Researcher: An aspartate sits among the strands of this site, offering its carboxylate to a binder's hydrogen-bond donors. The protein is malonate decarboxylase subunit delta from Acidocella, and the target sequence is: MEQFQIRIEPARPAPGGRRLASLGVNASGNLELLVERSLPPGEAVFDIATAATGFRDLWEAVISDLCARLPVGGLHFSINDGGARPDVVGLRLMQGAALMEQPA

The binder is a nanobody, numbered sequentially along its chain, which starts as: QVQLQESGGGLVQAGGSLRLSCAASEHADDIRSAGWFRQAPGKEREFVAAIQLFNGITYYADSVKGRFTISRDNAKRTQYLQMSSLKPEDTAVYYCAAGRFSIPREDPSDYDYWGQGTQVTVSS

Predicted starting complex, target first:
Amino acid sequence: MEQFQIRIEPARPAPGGRRLASLGVNASGNLELLVERSLPPGEAVFDIATAATGFRDLWEAVISDLCARLPVGGLHFSINDGGARPDVVGLRLMQGAALMEQPA
Amino acid sequence: QVQLQESGGGLVQAGGSLRLSCAASEHADDIRSAGWFRQAPGKEREFVAAIQLFNGITYYADSVKGRFTISRDNAKRTQYLQMSSLKPEDTAVYYCAAGRFSIPREDPSDYDYWGQGTQVTVSS
């Protein structure tokens, strides 16, 4: 198991008012995600615990691509990954960001 | 209501070790992180370490990195602080804390539940 943090700054503020969302499952080939609106609006933080070691650069690439396309500022993403492939990672993160766009 | 209870404090020689424990009286859905703070006489309460309940990720103040280890047994609702290579400047009352934010907060006001504190004294 490996753990690390990826910080994105600057980030455009995430719209919506929802404070907390969770989704997914920590099983082989999948991930669990908790998203919290708990940071200053110009930054986002991704805390990753993963069953797959040695893939930090891949996480950075997926997260950088996501943050270039979506406003996620103010959001903290906690990830509990069972070895998800990049397309599943991208999907789960986008789903989490979309849930947070809902009103409070 | 959730109550936190520390144990394991005491007197130890410089270079020694202690393990602190903190148990919660019951489960609370609004606890997403657990942590340890300390307060030396005449100083403000300062952050020591925290752990996210969701994924087990740990965080440390620079002054304790490499010497202290936080861990948590979620089933027992108990967090631990293993302290090694203790120095006289580690002397303080140690408080366990729990709060609603997963990302570690160094400000004590961001934590909702506190223990009563346990004294750790490191003699030279």

How do they meet?

Modeller: All the structures here are computed, and the effect of each substitution is inferred from a prediction, with nothing measured. The aspartate is target Asp47, which hydrogen-bonds to Gln52 and Tyr59 in the binder's CDR2. Binder Phe54 lies against the target's strands around Leu34, while CDR3 reaches target Glu36, Leu39 and His76. I call the best design so far the parent.

Researcher: Is p.Ile103Leu, in CDR3, predicted to bind more or less avidly than the starting design?

Modeller: More avidly, so it becomes the parent. Leucine meets the same target residues as isoleucine: Leu39, Val45 and His76. Its different branching may suit this largely nonpolar patch, but the contacts do not explain the gain.

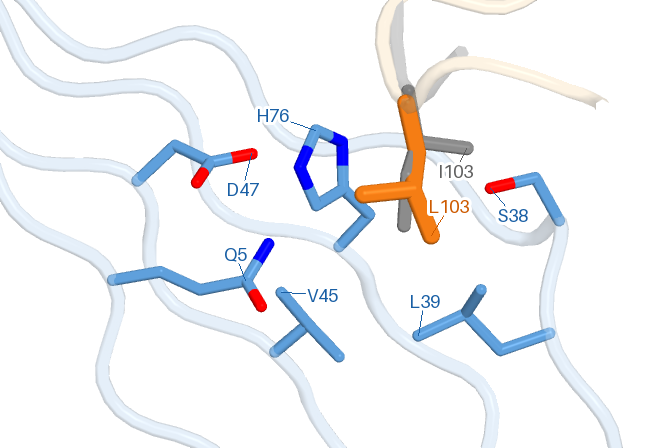
The p.Ile103Leu site beside target Leu39, Val45 and His76, with the old side chain gray, the new one orange and target residues blue. Throughout, dashed lines are the polar contacts of just the one model drawn; some don't hold up in repeat predictions, and the text doesn't count them.

Researcher: Is the mutant with p.Phe54Leu and p.Ser102Ala predicted to bind more strongly?

Modeller: No, it appears to bind far more weakly, with no reliable placement on the target. In the parent, Phe54 covers target Glu32 to Leu34 and Ser78 to Asn80, and Ser102 hydrogen-bonds to target Glu36 through backbone and side chain. The mutant gives up both a broad ring and a hydroxyl, and either could matter.

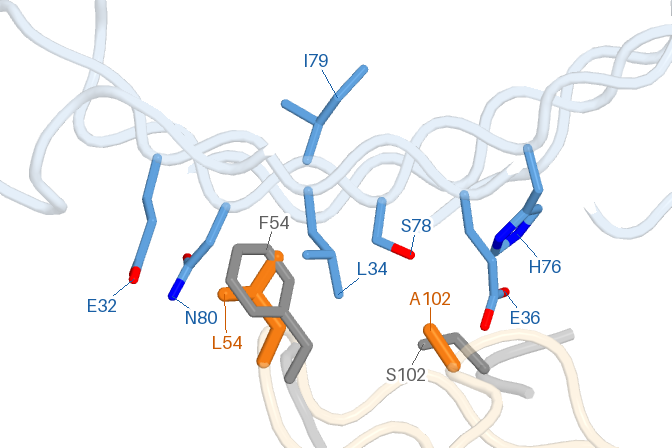
p.Phe54Leu and p.Ser102Ala near target Glu32, Leu34, Glu36 and Asn80.

Researcher: What is the expected affinity change for p.Gln52Ile, in CDR2?

Modeller: A large decrease, and the complex becomes uncertain. Gln52 hydrogen-bonds to target Asp47 and Ser78. Isoleucine's side chain cannot, and this parent seems unable to spare those bonds.

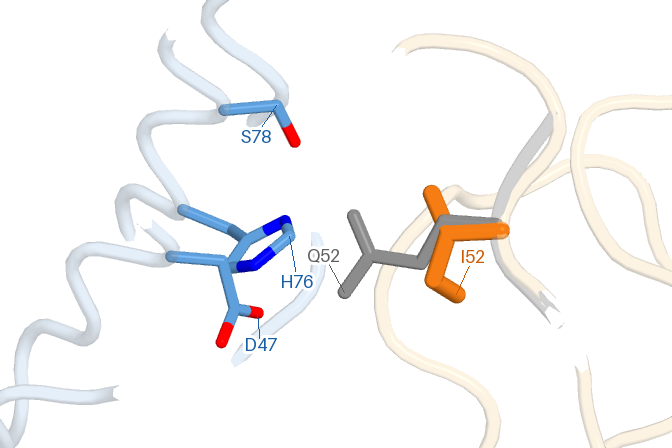
p.Gln52Ile beside target Asp47, His76 and Ser78.

Researcher: Do p.Ile57Val and p.Phe101Leu together make predicted binding more or less avid?

Modeller: More avid, and both are kept. Ile57 touches target Gln3, Asp47, Ile48 and Ala49, whereas valine keeps only Gln3. Phe101 rests on target Ser38, which leucine merely grazes. Meanwhile, binder Asn55 gains hydrogen bonds to the backbone of target Asp47 and Ile79. CDR2 may be settling better against the strands, though neither substitution can claim that alone.

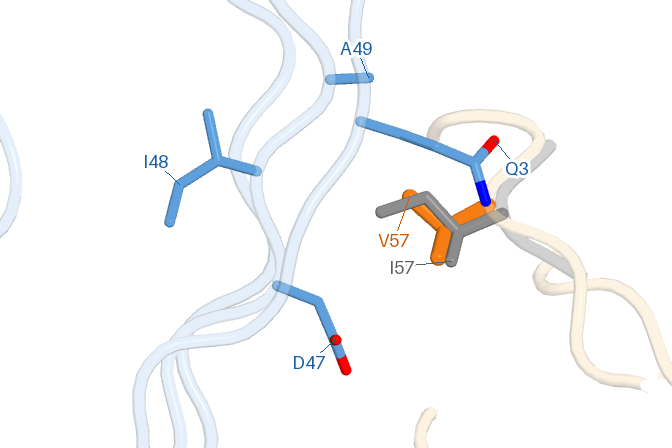
p.Ile57Val beside target Gln3, Asp47, Ile48 and Ala49.

Researcher: Does p.Ser102Asn strengthen predicted binding?

Modeller: No, it appears to weaken it, so serine stays. Asparagine keeps the backbone bond to target Glu36, and adds contact with target Leu34 and a hydrogen bond to Ser78. However, binder Thr58 loses its backbone bond to target Gln3. Fitting the larger side chain may shift the binder at a cost elsewhere.

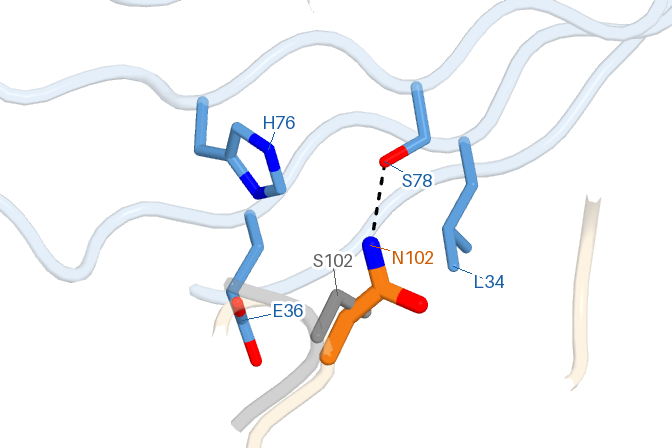
p.Ser102Asn among target Leu34, Glu36, His76 and Ser78.

Researcher: How is affinity expected to change with p.Val57Ile, p.Leu103Ile and p.Glu106Arg?

Modeller: It decreases, and the parent stands. Both restored isoleucines touch more of the target, and position 106 has no lasting contact with either charge. Yet the bonds from binder Asn55 to target Ile79 and from binder Thr58 to target Gln3 disappear. Those backbone bonds may be worth more than the extra packing.

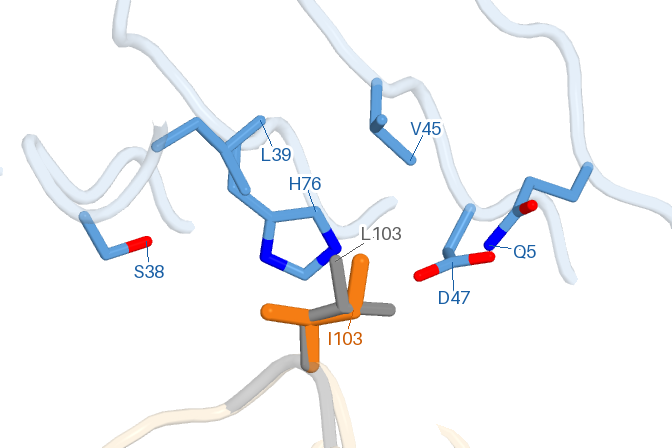
p.Leu103Ile near target Leu39, Val45 and His76.

Researcher: Is the mutant with p.Asp30Gly, p.Leu101Thr and p.Glu106Arg modelled as more or less avid?

Modeller: Less avid, so it is dropped. Threonine lies against target Ser38, which leucine only brushes, and positions 30 and 106 make no steady contact before or after. The contacts leave this loss unexplained.

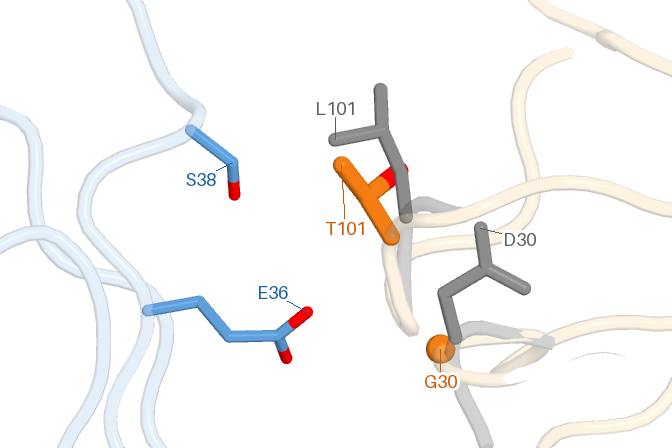
p.Leu101Thr and p.Asp30Gly, shown with target Glu36 and Ser38.

Researcher: Are p.Asn55Trp and p.Tyr59Gly predicted to tighten binding?

Modeller: No, it appears far weaker, with no dependable binding orientation. The parent's Asn55 bonds to the backbone of target Asp47 and Ile79, and its Tyr59 also bonds to Asp47. A bulky indole is unlikely to copy the amide's bridge, and glycine removes the phenol altogether.

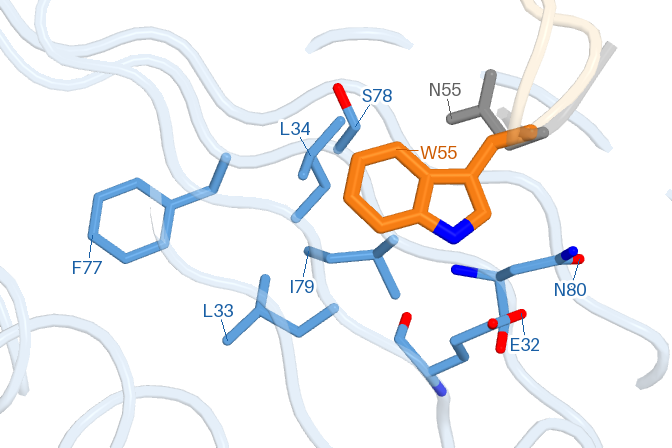
p.Asn55Trp, laid onto the parent's pose, near target Leu33, Ser78, Ile79 and Asn80.

Researcher: What affinity change is expected from p.Gly99Arg, in CDR3?

Modeller: An increase, making this the parent. Neither residue holds a steady target contact. Binder Leu101 now rests on target Ser38, while binder Arg32 and Asn55 lose some packing. Replacing a flexible glycine might steady the loop, but the contacts give no clear reason.

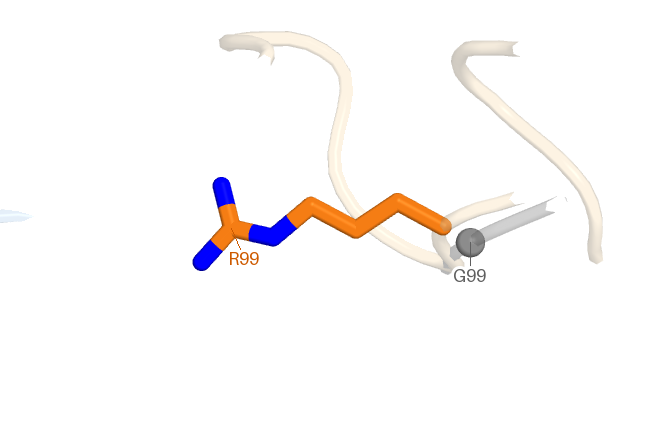
p.Gly99Arg, with no target residue close enough to be drawn.

Researcher: With p.Gln52Ile and p.Leu103Tyr, is predicted binding more or less avid?

Modeller: More avid, and both carry forward. In this parent Leu103 touches only target His76. Tyrosine spans Leu39, Val45 and His76 and hydrogen-bonds to target Arg7, suiting a nonpolar patch with a polar rim. Ile52 lies against target Asp47 without glutamine's hydrogen bonds. Since it fares so badly alone, tyrosine plausibly compensates, although the parent has also changed in between.

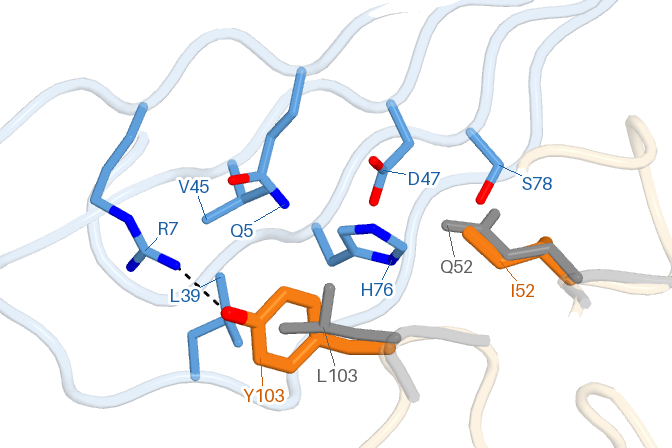
p.Leu103Tyr and p.Gln52Ile with target Arg7, Leu39, Val45, Asp47 and His76.

Researcher: Is the mutant with p.Asp30Gly and p.Pro104Ile predicted to bind more strongly?

Modeller: No, it appears comparable, and the parent is unchanged. Neither position engages the target steadily before or after, though binder Tyr59 loses its packing against target Gln5.

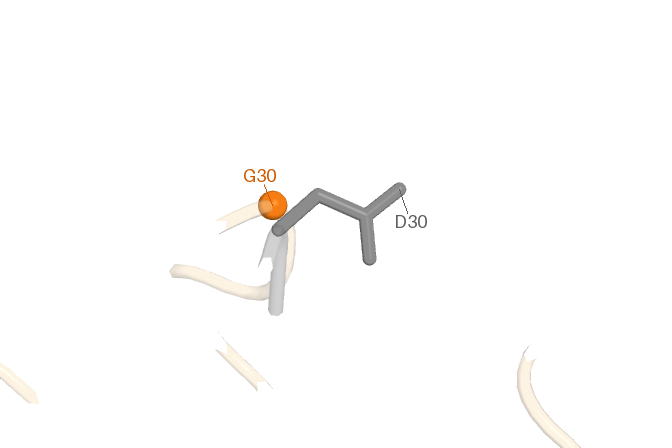
p.Asp30Gly, with no target residue near enough to show.

Researcher: What is the expected affinity change for p.Val57Ile with p.Tyr103Leu?

Modeller: A large decrease. Ile57 adds contact with target Ile48, but Leu103 keeps only target His76, losing Arg7, Leu39 and Val45. Binder Asn55 and Tyr59 also lose packing. This fits the idea that Ile52 needs Tyr103, though Ile57 may share the blame.

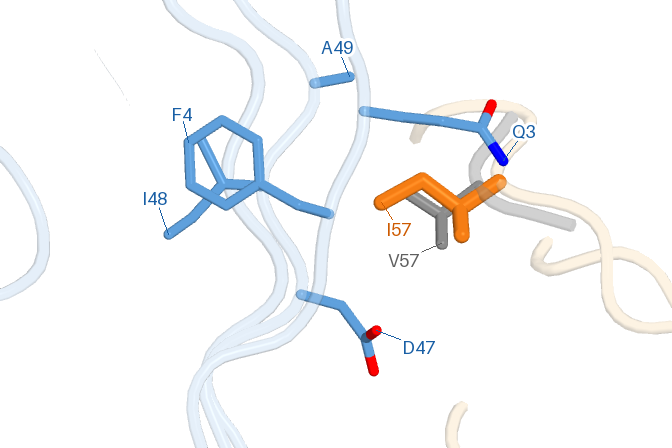
p.Val57Ile beside target Gln3, Asp47, Ile48 and Ala49.

Researcher: Are p.Gly56Phe and p.Val57Tyr, in CDR2, predicted to make binding more or less avid?

Modeller: About equally avid, so neither is kept. Position 56 only skims target Gln3 either way. Tyr57 trades target Ala49 for Phe4 and Ile48 and bonds to the backbone of Gln5, while binder Tyr59 stops packing against Gln5. There is apparently room for a ring here, without a net benefit in this pair.

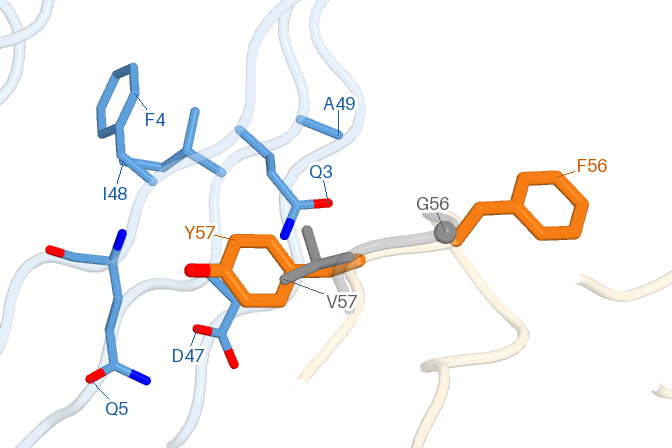
p.Val57Tyr and p.Gly56Phe near target Gln3, Phe4, Gln5 and Ile48.

Researcher: Does the mutant with p.Ser102Thr and p.Tyr103Leu bind more strongly in the prediction?

Modeller: No, it appears far weaker, and its position on the target is unresolved. Threonine retains a hydroxyl that could serve target Glu36, but adds a branch. Leucine cannot make tyrosine's bond to target Arg7, and that reversion may be enough to explain the loss.

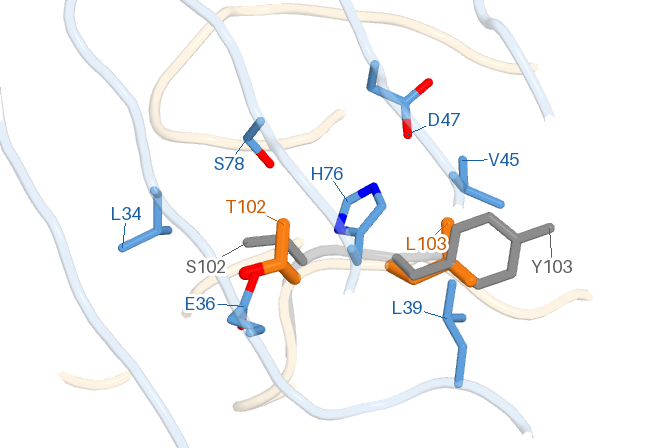
p.Tyr103Leu and p.Ser102Thr, laid onto the parent's pose, near target Glu36, Leu39, Val45 and His76.

Researcher: And the expected affinity change for p.Ser102Val with p.Tyr103Leu?

Modeller: A large decrease, again without a trustworthy complex. Valine has no hydroxyl for target Glu36. Because this mutant also lacks Tyr103, it cannot tell us what that hydroxyl is worth.

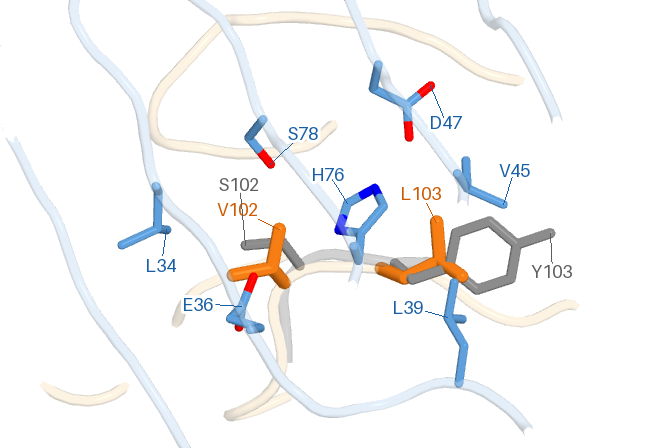
p.Tyr103Leu and p.Ser102Val, laid onto the parent's pose, near target Leu34, Glu36, Val45 and His76.

Researcher: Is the mutant with p.Asn55Pro and p.Arg100Gly predicted to bind more or less avidly?

Modeller: Far less avidly, so the parent stands. Proline still touches target Ala49, Ile79 and Asn80, but both of asparagine's bonds to the target backbone vanish. Gly100 loses only a faint contact with target Glu36. The missing bonds are the likelier cause, though glycine could also loosen CDR3.

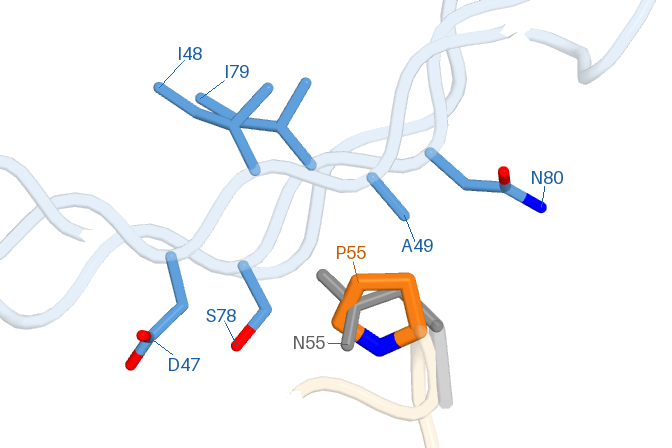
p.Asn55Pro among target Asp47, Ala49, Ile79 and Asn80.

Researcher: Do p.Arg32Gln and p.Tyr59Phe give stronger predicted binding?

Modeller: No, it appears far weaker. In CDR1, Arg32 rests on target Leu20, whereas glutamine just grazes target Leu34 and Glu36. Tyr59 hydrogen-bonds to target Gln5 and Asp47, and phenylalanine hardly reaches either. That suggests the hydroxyl holds the ring against these polar residues, although its effect is not isolated.

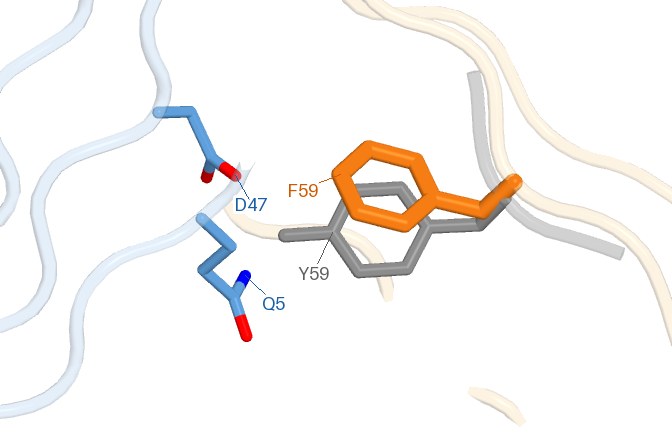
p.Tyr59Phe beside target Gln5 and Asp47.

Researcher: What affinity change is expected from p.Leu53Ile, p.Arg100Asp and p.Pro104Ile?

Modeller: An increase, and all three are kept. Positions 53 and 104 have no steady target contact, and position 100 only brushes target Glu36 with either charge. Binder Tyr59 even loses packing against target Gln5. The contacts do not account for the gain, which may come from loop shape.

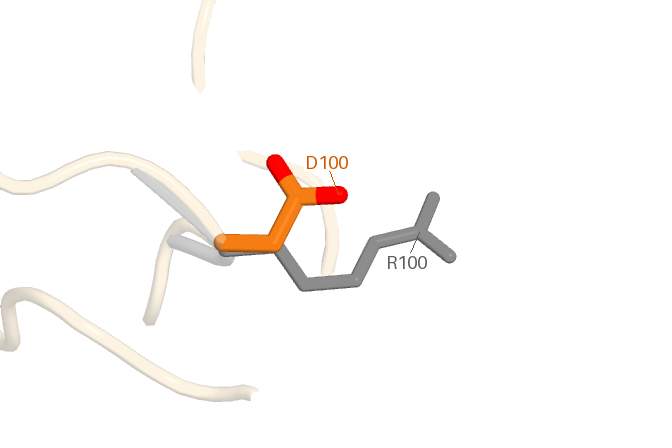
p.Arg100Asp, with no target residue within drawing range.

Researcher: With p.Arg32Glu, p.Phe54His and p.Ser102His, is predicted binding more or less avid?

Modeller: Far less avid, with no credible placement, so none is kept. Glu32 on the binder could bring negative charge near target Glu36. His54 puts a more polar ring on target Leu33 and Leu34, and His102 replaces the small hydroxyl that bonds to Glu36. Any of these could contribute.

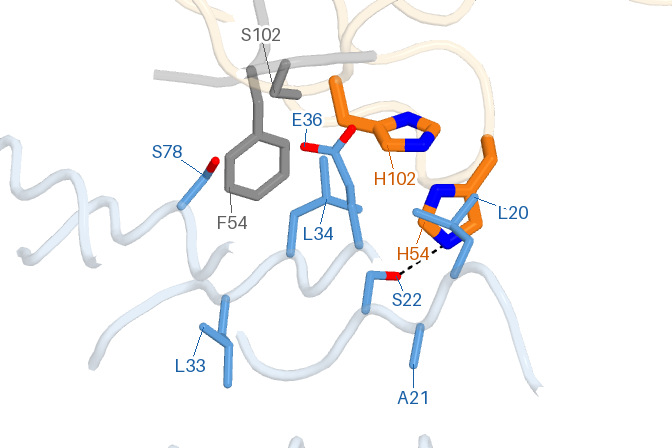
p.Ser102His and p.Phe54His near target Leu33, Leu34, Glu36 and Ser78.

Researcher: Which design comes out best overall?

Modeller: The one carrying p.Gln52Ile, p.Leu53Ile, p.Ile57Val, p.Gly99Arg, p.Arg100Asp, p.Phe101Leu, p.Ile103Tyr and p.Pro104Ile. It is predicted to bind far better than the starting design, through a confidently modelled interface. Its sequence is: QVQLQESGGGLVQAGGSLRLSCAASEHADDIRSAGWFRQAPGKEREFVAAIIIFNGVTYYADSVKGRFTISRDNAKRTQYLQMSSLKPEDTAVYYCAARDLSYIREDPSDYDYWGQGTQVTVSS

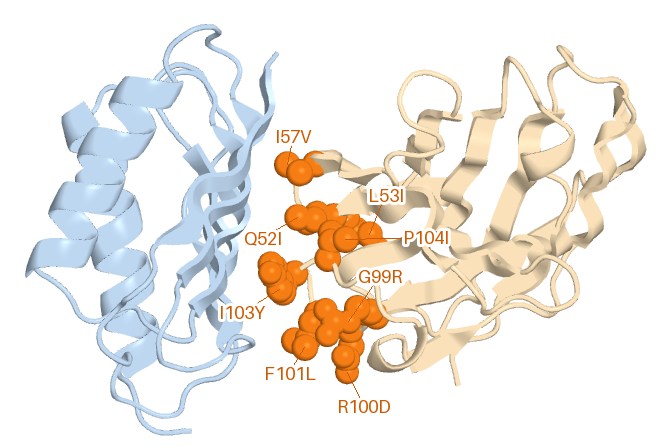
The final complex, with the target pale blue, the binder pale orange and side chains that differ from the start as orange spheres.

Researcher: What does this target want from a binder?

Modeller: The predictions favor a CDR2 that both covers the strands and hydrogen-bonds to them. Binder Phe54 lays a nonpolar ring over target Glu32, Leu33, Leu34 and Ser78. The amide of binder Asn55 bridges the backbone of target Asp47 and Ile79, binder Thr58 bonds to target Gln3, and the hydroxyl of binder Tyr59 serves target Gln5 and Asp47. Valine suffices at binder position 57.

In CDR3, they favor a small serine at 102 for target Glu36, and a tyrosine at 103 that covers target Leu39, Val45 and His76 while reaching Arg7. Positions with little contact, such as 99, can still matter.

They disfavor asparagine at 102 and pairing Ile52 with Leu103. Mutants that replace Phe54, Asn55 or Tyr59 all fare far worse, though always with other substitutions present. They also warn against adding contacts at the expense of hydrogen bonds to the target's backbone.